Mutating a nanobody against the RQC P-site tRNA stabilizing factor

The starting design is a 122-residue nanobody that lies across the strands and neighbouring loops of the RQC P-site tRNA stabilizing factor, using its framework as well as its CDRs.

Target: MRLDKYLKVSRIIKRRPVAKEVADKGRIKVNGVLAKSSTDLKINDQVEIRFGNKILTVRVLEMKDSTKKEDATKMYDIIKETRVESNEEA

Starting binder: QVQLQESGGGLVQAGDSLRLSCTTSGSTFSDYNMGWFRQAPGEEREFGASIRGDGRTSYADSVKGRFTISRDNAKNTVYLQMNSLKAEDTAVYYCAAYGGDYGHDFLPEVYWGQGTQVTVSS

The two are predicted to dock like this:
Amino acid sequence: MRLDKYLKVSRIIKRRPVAKEVADKGRIKVNGVLAKSSTDLKINDQVEIRFGNKILTVRVLEMKDSTKKEDATKMYDIIKETRVESNEEA
Amino acid sequence: QVQLQESGGGLVQAGDSLRLSCTTSGSTFSDYNMGWFRQAPGEEREFGASIRGDGRTSYADSVKGRFTISRDNAKNTVYLQMNSLKAEDTAVYYCAAYGGDYGHDFLPEVYWGQGTQVTVSS
């Protein structure tokens, strides 16, 4: 399953255009390697997402093409959350 | 919004068992995935175990076989049974809830408890 589609169906990022933009701006790593919105995911992949000053790392548990909320929450574990403090803001 | 309160920490000897509890309030508990994380002094908070709303579990390799996560949806409570404790298990243990709503940053909101200290002496 494409990274951008996975993020949408898992509701990690609710809107697919936002998921595509975040990935294509170099803010997502899959197993430590920079990913694109088109990157194919496998079960147990670790997806690291940087948004603002927060880094969220999830493990892919399930990839189901579903619109149901109850299916979305079964698709990932959160395995790490870190805050990145930046003094570089203009 | 979810509030979490951990309990059950303490000082134990290596080889002992300890059971942590985390009670939730403010939202529908059964919709949330729950997890236990831990943080040793000077280190980052690390994943220990998780349990989804459907009961599926995951464990970090360092605790697999020794720790068991479980949940009681009727009591809005998640548990961590810790067996065969080692000095390296000494940390503040944090309960987490996620998958139910979103914060300011378009990512899922992760709610954290205040933590409970577990100290394992040799």
């Amino acid at each position: 399953m494409r990274l951008d589609k996975y993020l949408k169906v898992s509701r990690i990022i609710k809107r697919r255009p936002v998921a595509k933009e975040v990935a294509d701006k170099g803010r997502i790593k899959v197993n430590g390697v920079l990913a694109k919105s088109s990157t194919d995911l496998k079960i147990n992949d670790q997806v690291e997402i940087r948004f603002g000053n927060k880094i969220l790392t999830v493990r892919v548990l399930e990839m189901k093409d579903s619109t149901k909320k109850e299916d979305a929450t079964k698709m990932y574990d959160i395995i790490k959350e870190t805050r990145v403090e930046s003094n570089e803001e203009a | 919004q979810v509030q979490l309160q951990e309990s059950g920490g303490g000082l134990v000897q290596a080889g002992d068992s300890l059971r942590l509890s985390c009670t939730t309030s403010g939202s529908t508990f059964s919709d949330y995935n729950m997890g236990w994380f831990r943080q040793a002094p000077g280190e980052e908070r690390e994943f220990g175990a998780s349990i989804r709303g459907d009961g599926r579990t995951s464990y970090a390799d360092s605790v697999k076989g020794r720790f068991t996560i479980s949940r009681d949806n009727a009591k809005n409570t998640v548990y961590l049974q810790m067996n065969s404790l080692k000095a390296e298990d000494t940390a503040v243990y944090y309960c987490a809830a996620y998958g139910g709503d979103y914060g300011h940053d378009f990512l899922p909101e992760v709610y954290w408890g205040q933590g409970t200290q577990v100290t394992v002496s040799s």

The binder's CDR2 surrounds target D77, with hydrogen bonds from S50 and S58 and a salt bridge from R52. Framework F37 and F47 cover target I79, while CDR3 L107 and P108 share the hydrophobic patch of target I12, I13, I49, F51 and L56. Numbering is sequential along each chain, not an antibody scheme. All structures and outcomes here are computed, with no experiment behind them.

If R52G/R56L is made, binding is likely to be far poorer than the start's. Glycine gives up the salt bridge to target D77 and packing against target L61 and K74, and some CDR3 contacts go too. Binder R56 only grazes the target, so losing R52 is the likelier cause.

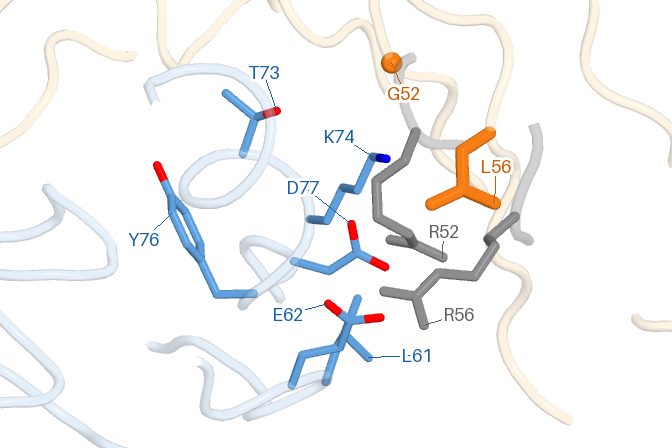
R52G/R56L near target L61, K74 and D77, with old side chains gray, new ones orange and target residues blue. These views use one predicted model apiece and draw its polar contacts as dashes; the text goes by what most predictions agree on, which may be fewer bonds.

Y98E/P108T against the running best gives a large predicted advantage to the running best. The variant cannot be placed reliably, so its contacts are unknown. Plausibly, glutamate is repelled by target D77, where tyrosine offers a hydrogen bond.

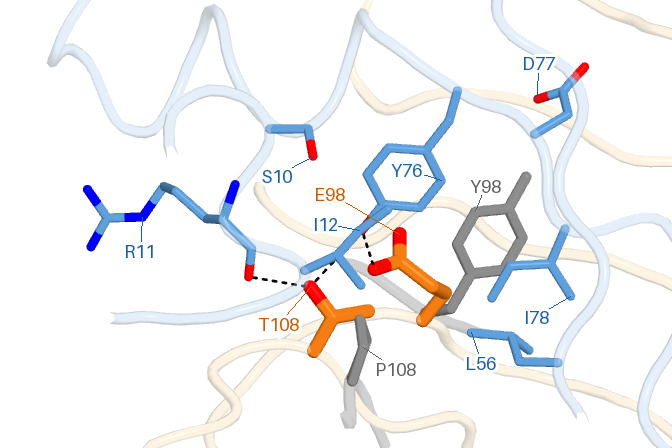
Y98E/P108T near target I12, L56, Y76, D77 and I78.

The R56N/Y98L variant is predicted to bind about as well as the running best, and is not kept. Asparagine makes no lasting contact. Leucine still rests on target I78 but loses tyrosine's hydrogen bonds, while binder E109 gains a salt bridge to target K54. Those hydrogen bonds therefore look replaceable.

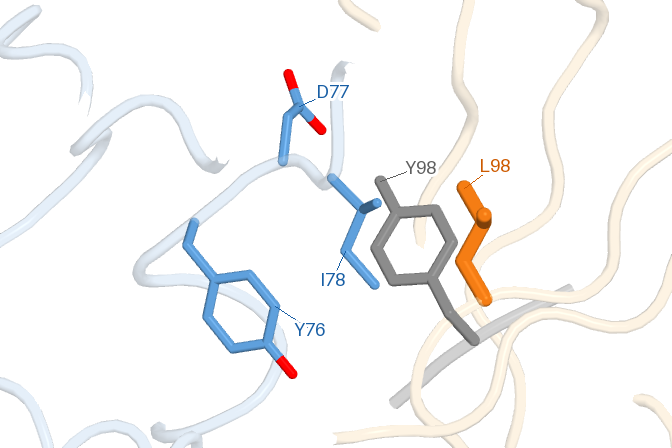
Y98L beside target Y76, D77 and I78.

With R52I/P108D in place, the binder is expected to fall far short of the running best. No trustworthy pose emerges. Isoleucine cannot pair with target D77, and aspartate would bring charge to hydrophobic target I12 and L56, so either could be responsible.

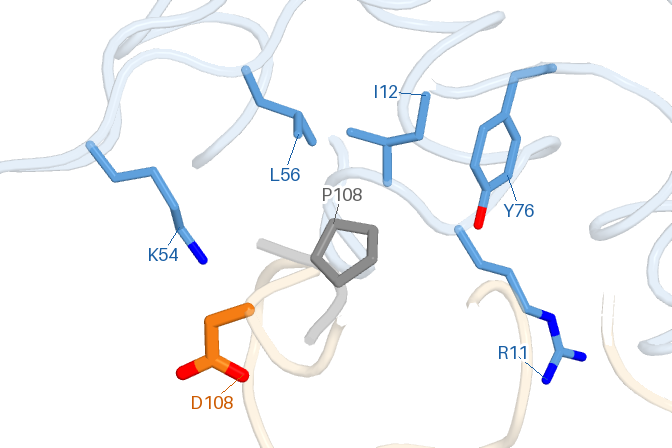
P108D near target I12, K54 and L56.

Y102G/F106G: predicted binding improves, and both mutations carry forward. The tyrosine lies against target R11 and K14 and the phenylalanine against target F51, whereas the glycines only brush the surface. Lost contacts do not explain a gain, though a more flexible CDR3 may settle more comfortably.

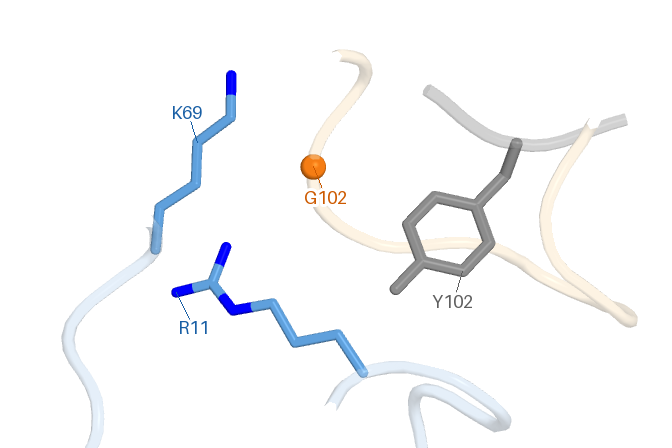
Y102G near target R11 and K69, with the old binder laid onto the new pose.

If N33Y/R52K is added to this new running best, binding is likely to be poorer. Tyrosine trades a hydrogen bond to the target T73 backbone for packing. Lysine keeps the salt bridge to target D77 but leaves target L61, suggesting that preserving charge is not enough for this pair.

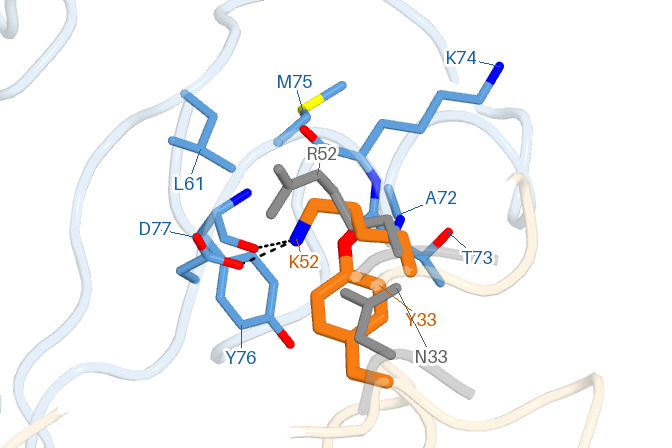
N33Y/R52K near target L61, T73, K74 and D77.

Between S50H/G102W and the running best, the prediction strongly favors the running best. Tryptophan picks up target R11 and K14, but histidine loses serine's hydrogen bond to target D77, and binder L107 slips off target I49 and L56. The added bulk may disturb the fit.

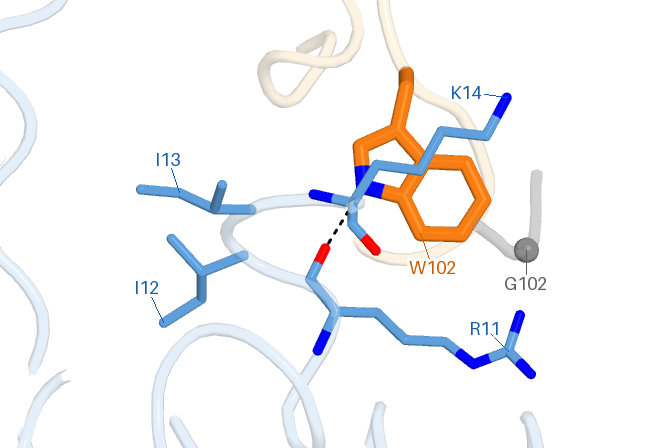
G102W near target R11 and K14, with the old binder laid onto the new pose.

The S50K/S58R variant is modelled as binding far less well than the running best. Both new side chains form salt bridges with target D77, but binder R52 loses its own and sits near target K74, while binder R58 approaches target R59. Positive charges seem to be crowding around one carboxylate.

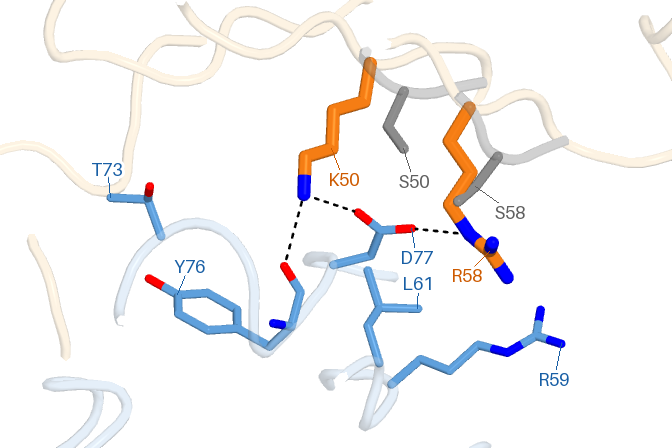
S50K/S58R near target R59, L61 and D77.

With G102N/L107V in place, the binder is predicted to underperform the running best. Asparagine gains contact with target K14, but where leucine spans target I49, F51, K54 and L56, valine reaches only F51. The shorter side chain probably underfills this patch.

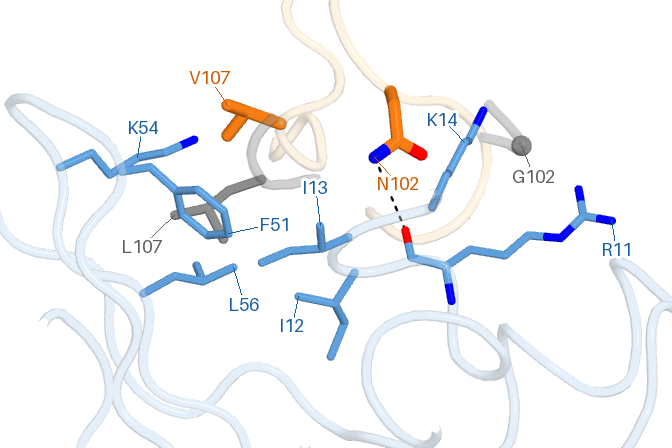
G102N/L107V near target K14, F51, K54 and L56.

Y98H/P108M: computed binding deteriorates. Histidine hydrogen-bonds to target Y76 instead of D77, and methionine extends to target Y76 and I78 while pairing its backbone with target I12. Meanwhile, binder F37, R52 and D54 lose packing contacts, so local gains may cost fit elsewhere.

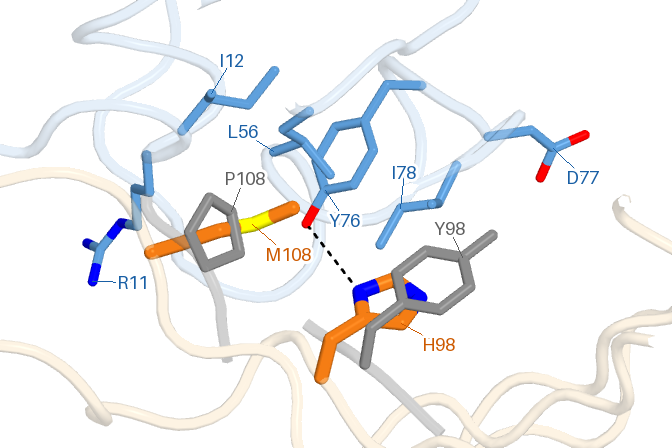
Y98H/P108M near target I12, L56, Y76 and I78.

If G102Q/L107D is made, binding is likely to be poorer. Glutamine hydrogen-bonds to the target R11 backbone, and aspartate forms a salt bridge with target K54 but abandons target I49 and L56. An ion pair seems a poor exchange for that hydrophobic cover.

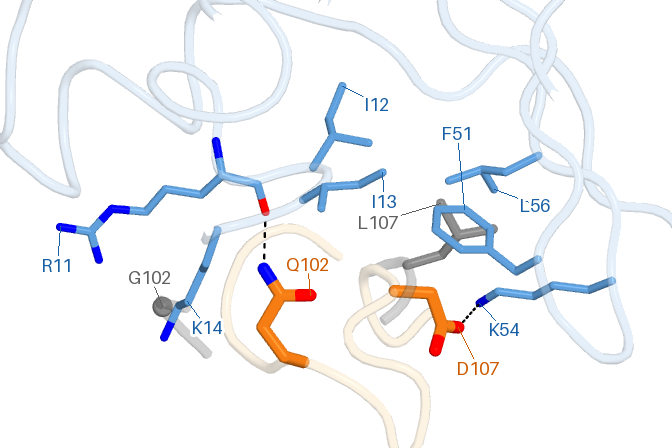
G102Q/L107D near target R11, F51, K54 and L56.

D31N/P108V against the running best gives the predicted advantage to the variant, which is carried forward. Unlike proline, valine has a backbone NH, and it makes a backbone hydrogen bond with target I12, giving up proline's contacts with target K54 and L56. Asparagine only grazes target T73, which binder N33 now also leans on. The backbone pairing may help, but methionine makes it too in a losing pair, so neither mutation can claim the gain alone.

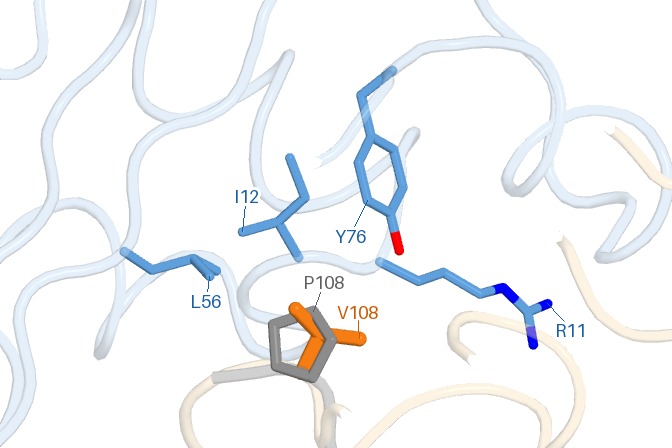
P108V near target I12, L56 and Y76.

The Y98V/G99R variant is predicted to bind better than the running best, and replaces it. Valine keeps the packing against target Y76 and I78 without the hydrogen bond to target D77, and arginine merely skims target T73. Binder N31 now engages target E70 and T73, and binder N33 bonds to the target Y76 backbone, so the benefit may come from better seating of CDR1.

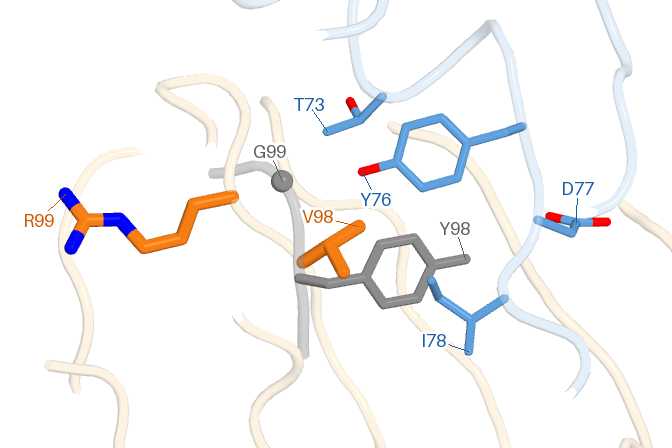
Y98V/G99R near target T73, Y76, D77 and I78.

With D54I/G100K in place, the binder is expected to trail the running best. Lysine settles against target T73, but isoleucine loses aspartate's contact with target K74. Binder N31 and N33 also lose their hydrogen bonds to target T73, perhaps because lysine competes for the same space.

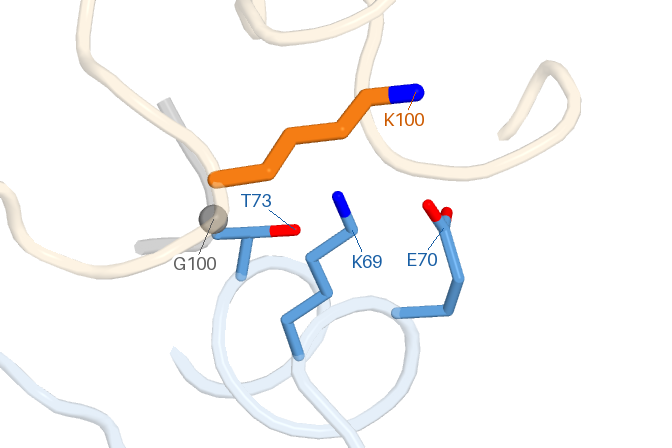
G100K near target K69, E70 and T73.

G103Q/V108W: predicted binding deteriorates sharply. Tryptophan spreads over the hydrophobic patch, including target I13, I49, F51 and L56. However, glutamine loses glycine's backbone hydrogen bond to target K14, and binder N31 lets go of target E70 and T73. The extra packing apparently cannot offset these shifts.

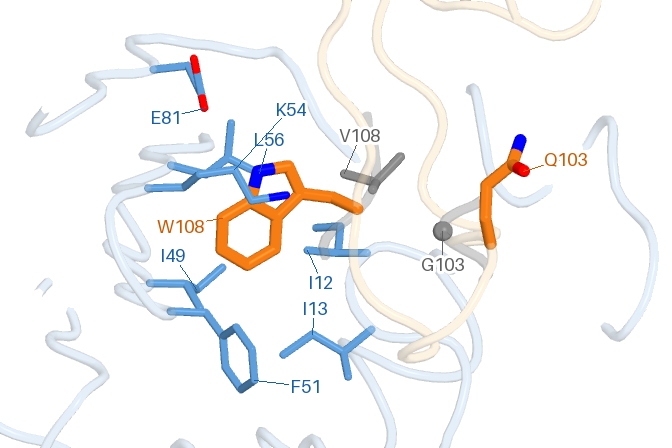
G103Q/V108W near target I12, I13, I49, F51 and L56.

If S50D/D101E is made, binding is likely to be far poorer. Glutamate gains a salt bridge with target K69 but loses the backbone hydrogen bond to target K14. Binder D50 puts a negative charge beside target D77, where serine donates a hydrogen bond. That repulsion is a plausible cause, along with lost CDR1 contacts.

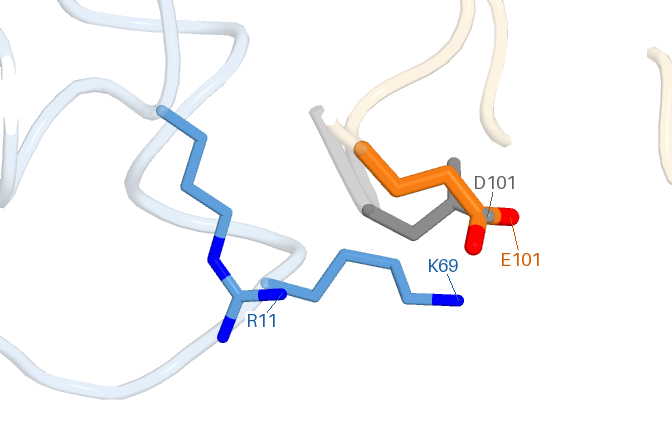
D101E near target R11 and K69.

Between S50K/R52N and the running best, the computed advantage goes to the running best by a wide margin. Lysine takes over the salt bridge to target D77, but asparagine does not reproduce arginine's packing against target L61 and K74, and CDR1 loosens. Where the charge comes from seems to matter.

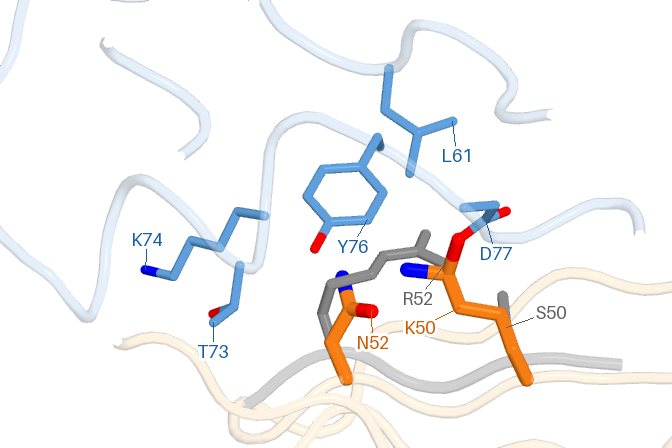
S50K/R52N near target L61, K74 and D77.

The best design overall carries D31N/Y98V/G99R/Y102G/F106G/P108V. It is predicted to bind far better than the start, with a confidently modelled interface.

Final binder: QVQLQESGGGLVQAGDSLRLSCTTSGSTFSNYNMGWFRQAPGEEREFGASIRGDGRTSYADSVKGRFTISRDNAKNTVYLQMNSLKAEDTAVYYCAAVRGDGGHDGLVEVYWGQGTQVTVSS

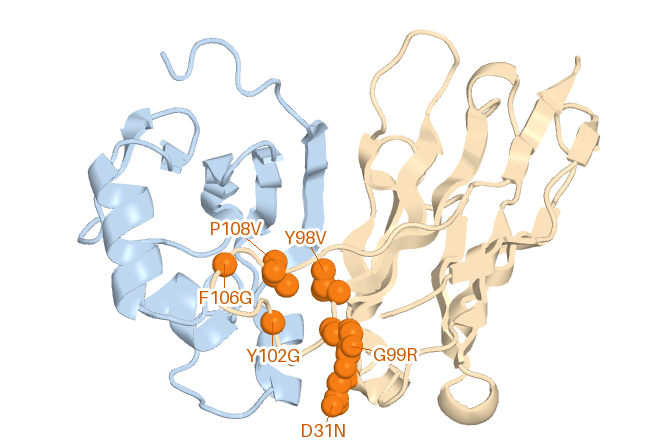
The final complex, with the target pale blue, the binder pale orange and side chains that differ from the start as orange spheres.

The predictions favor a binder that surrounds target D77 with small hydrogen-bond donors at 33, 50 and 58, plus an arginine at 52 that also lies against target L61 and K74. Every pair that changes binder S50 or R52 fares worse. Binder N31 extends this polar region to target E70 and T73.

On the hydrophobic side, they favor leucine at binder 107 for target I13, I49, F51 and L56, and a hydrophobic side chain at 98 for target I78, with valine sufficient. Valine at 108 suits target I12, both packing against it and pairing with its backbone. Glycines do well at binder 102, 103 and 106. The framework, never mutated here, supplies F37 and F47 for target I79, E44 for target K80 and W112 for target E81.

Because the mutations come in pairs, these single-position preferences are inferences. With that caveat, the predictions argue against acids or crowded positive charges beside target D77, a shorter or charged residue at binder 107, and bulk at 50 or 108 that gains local contacts while other parts of the binder lose theirs.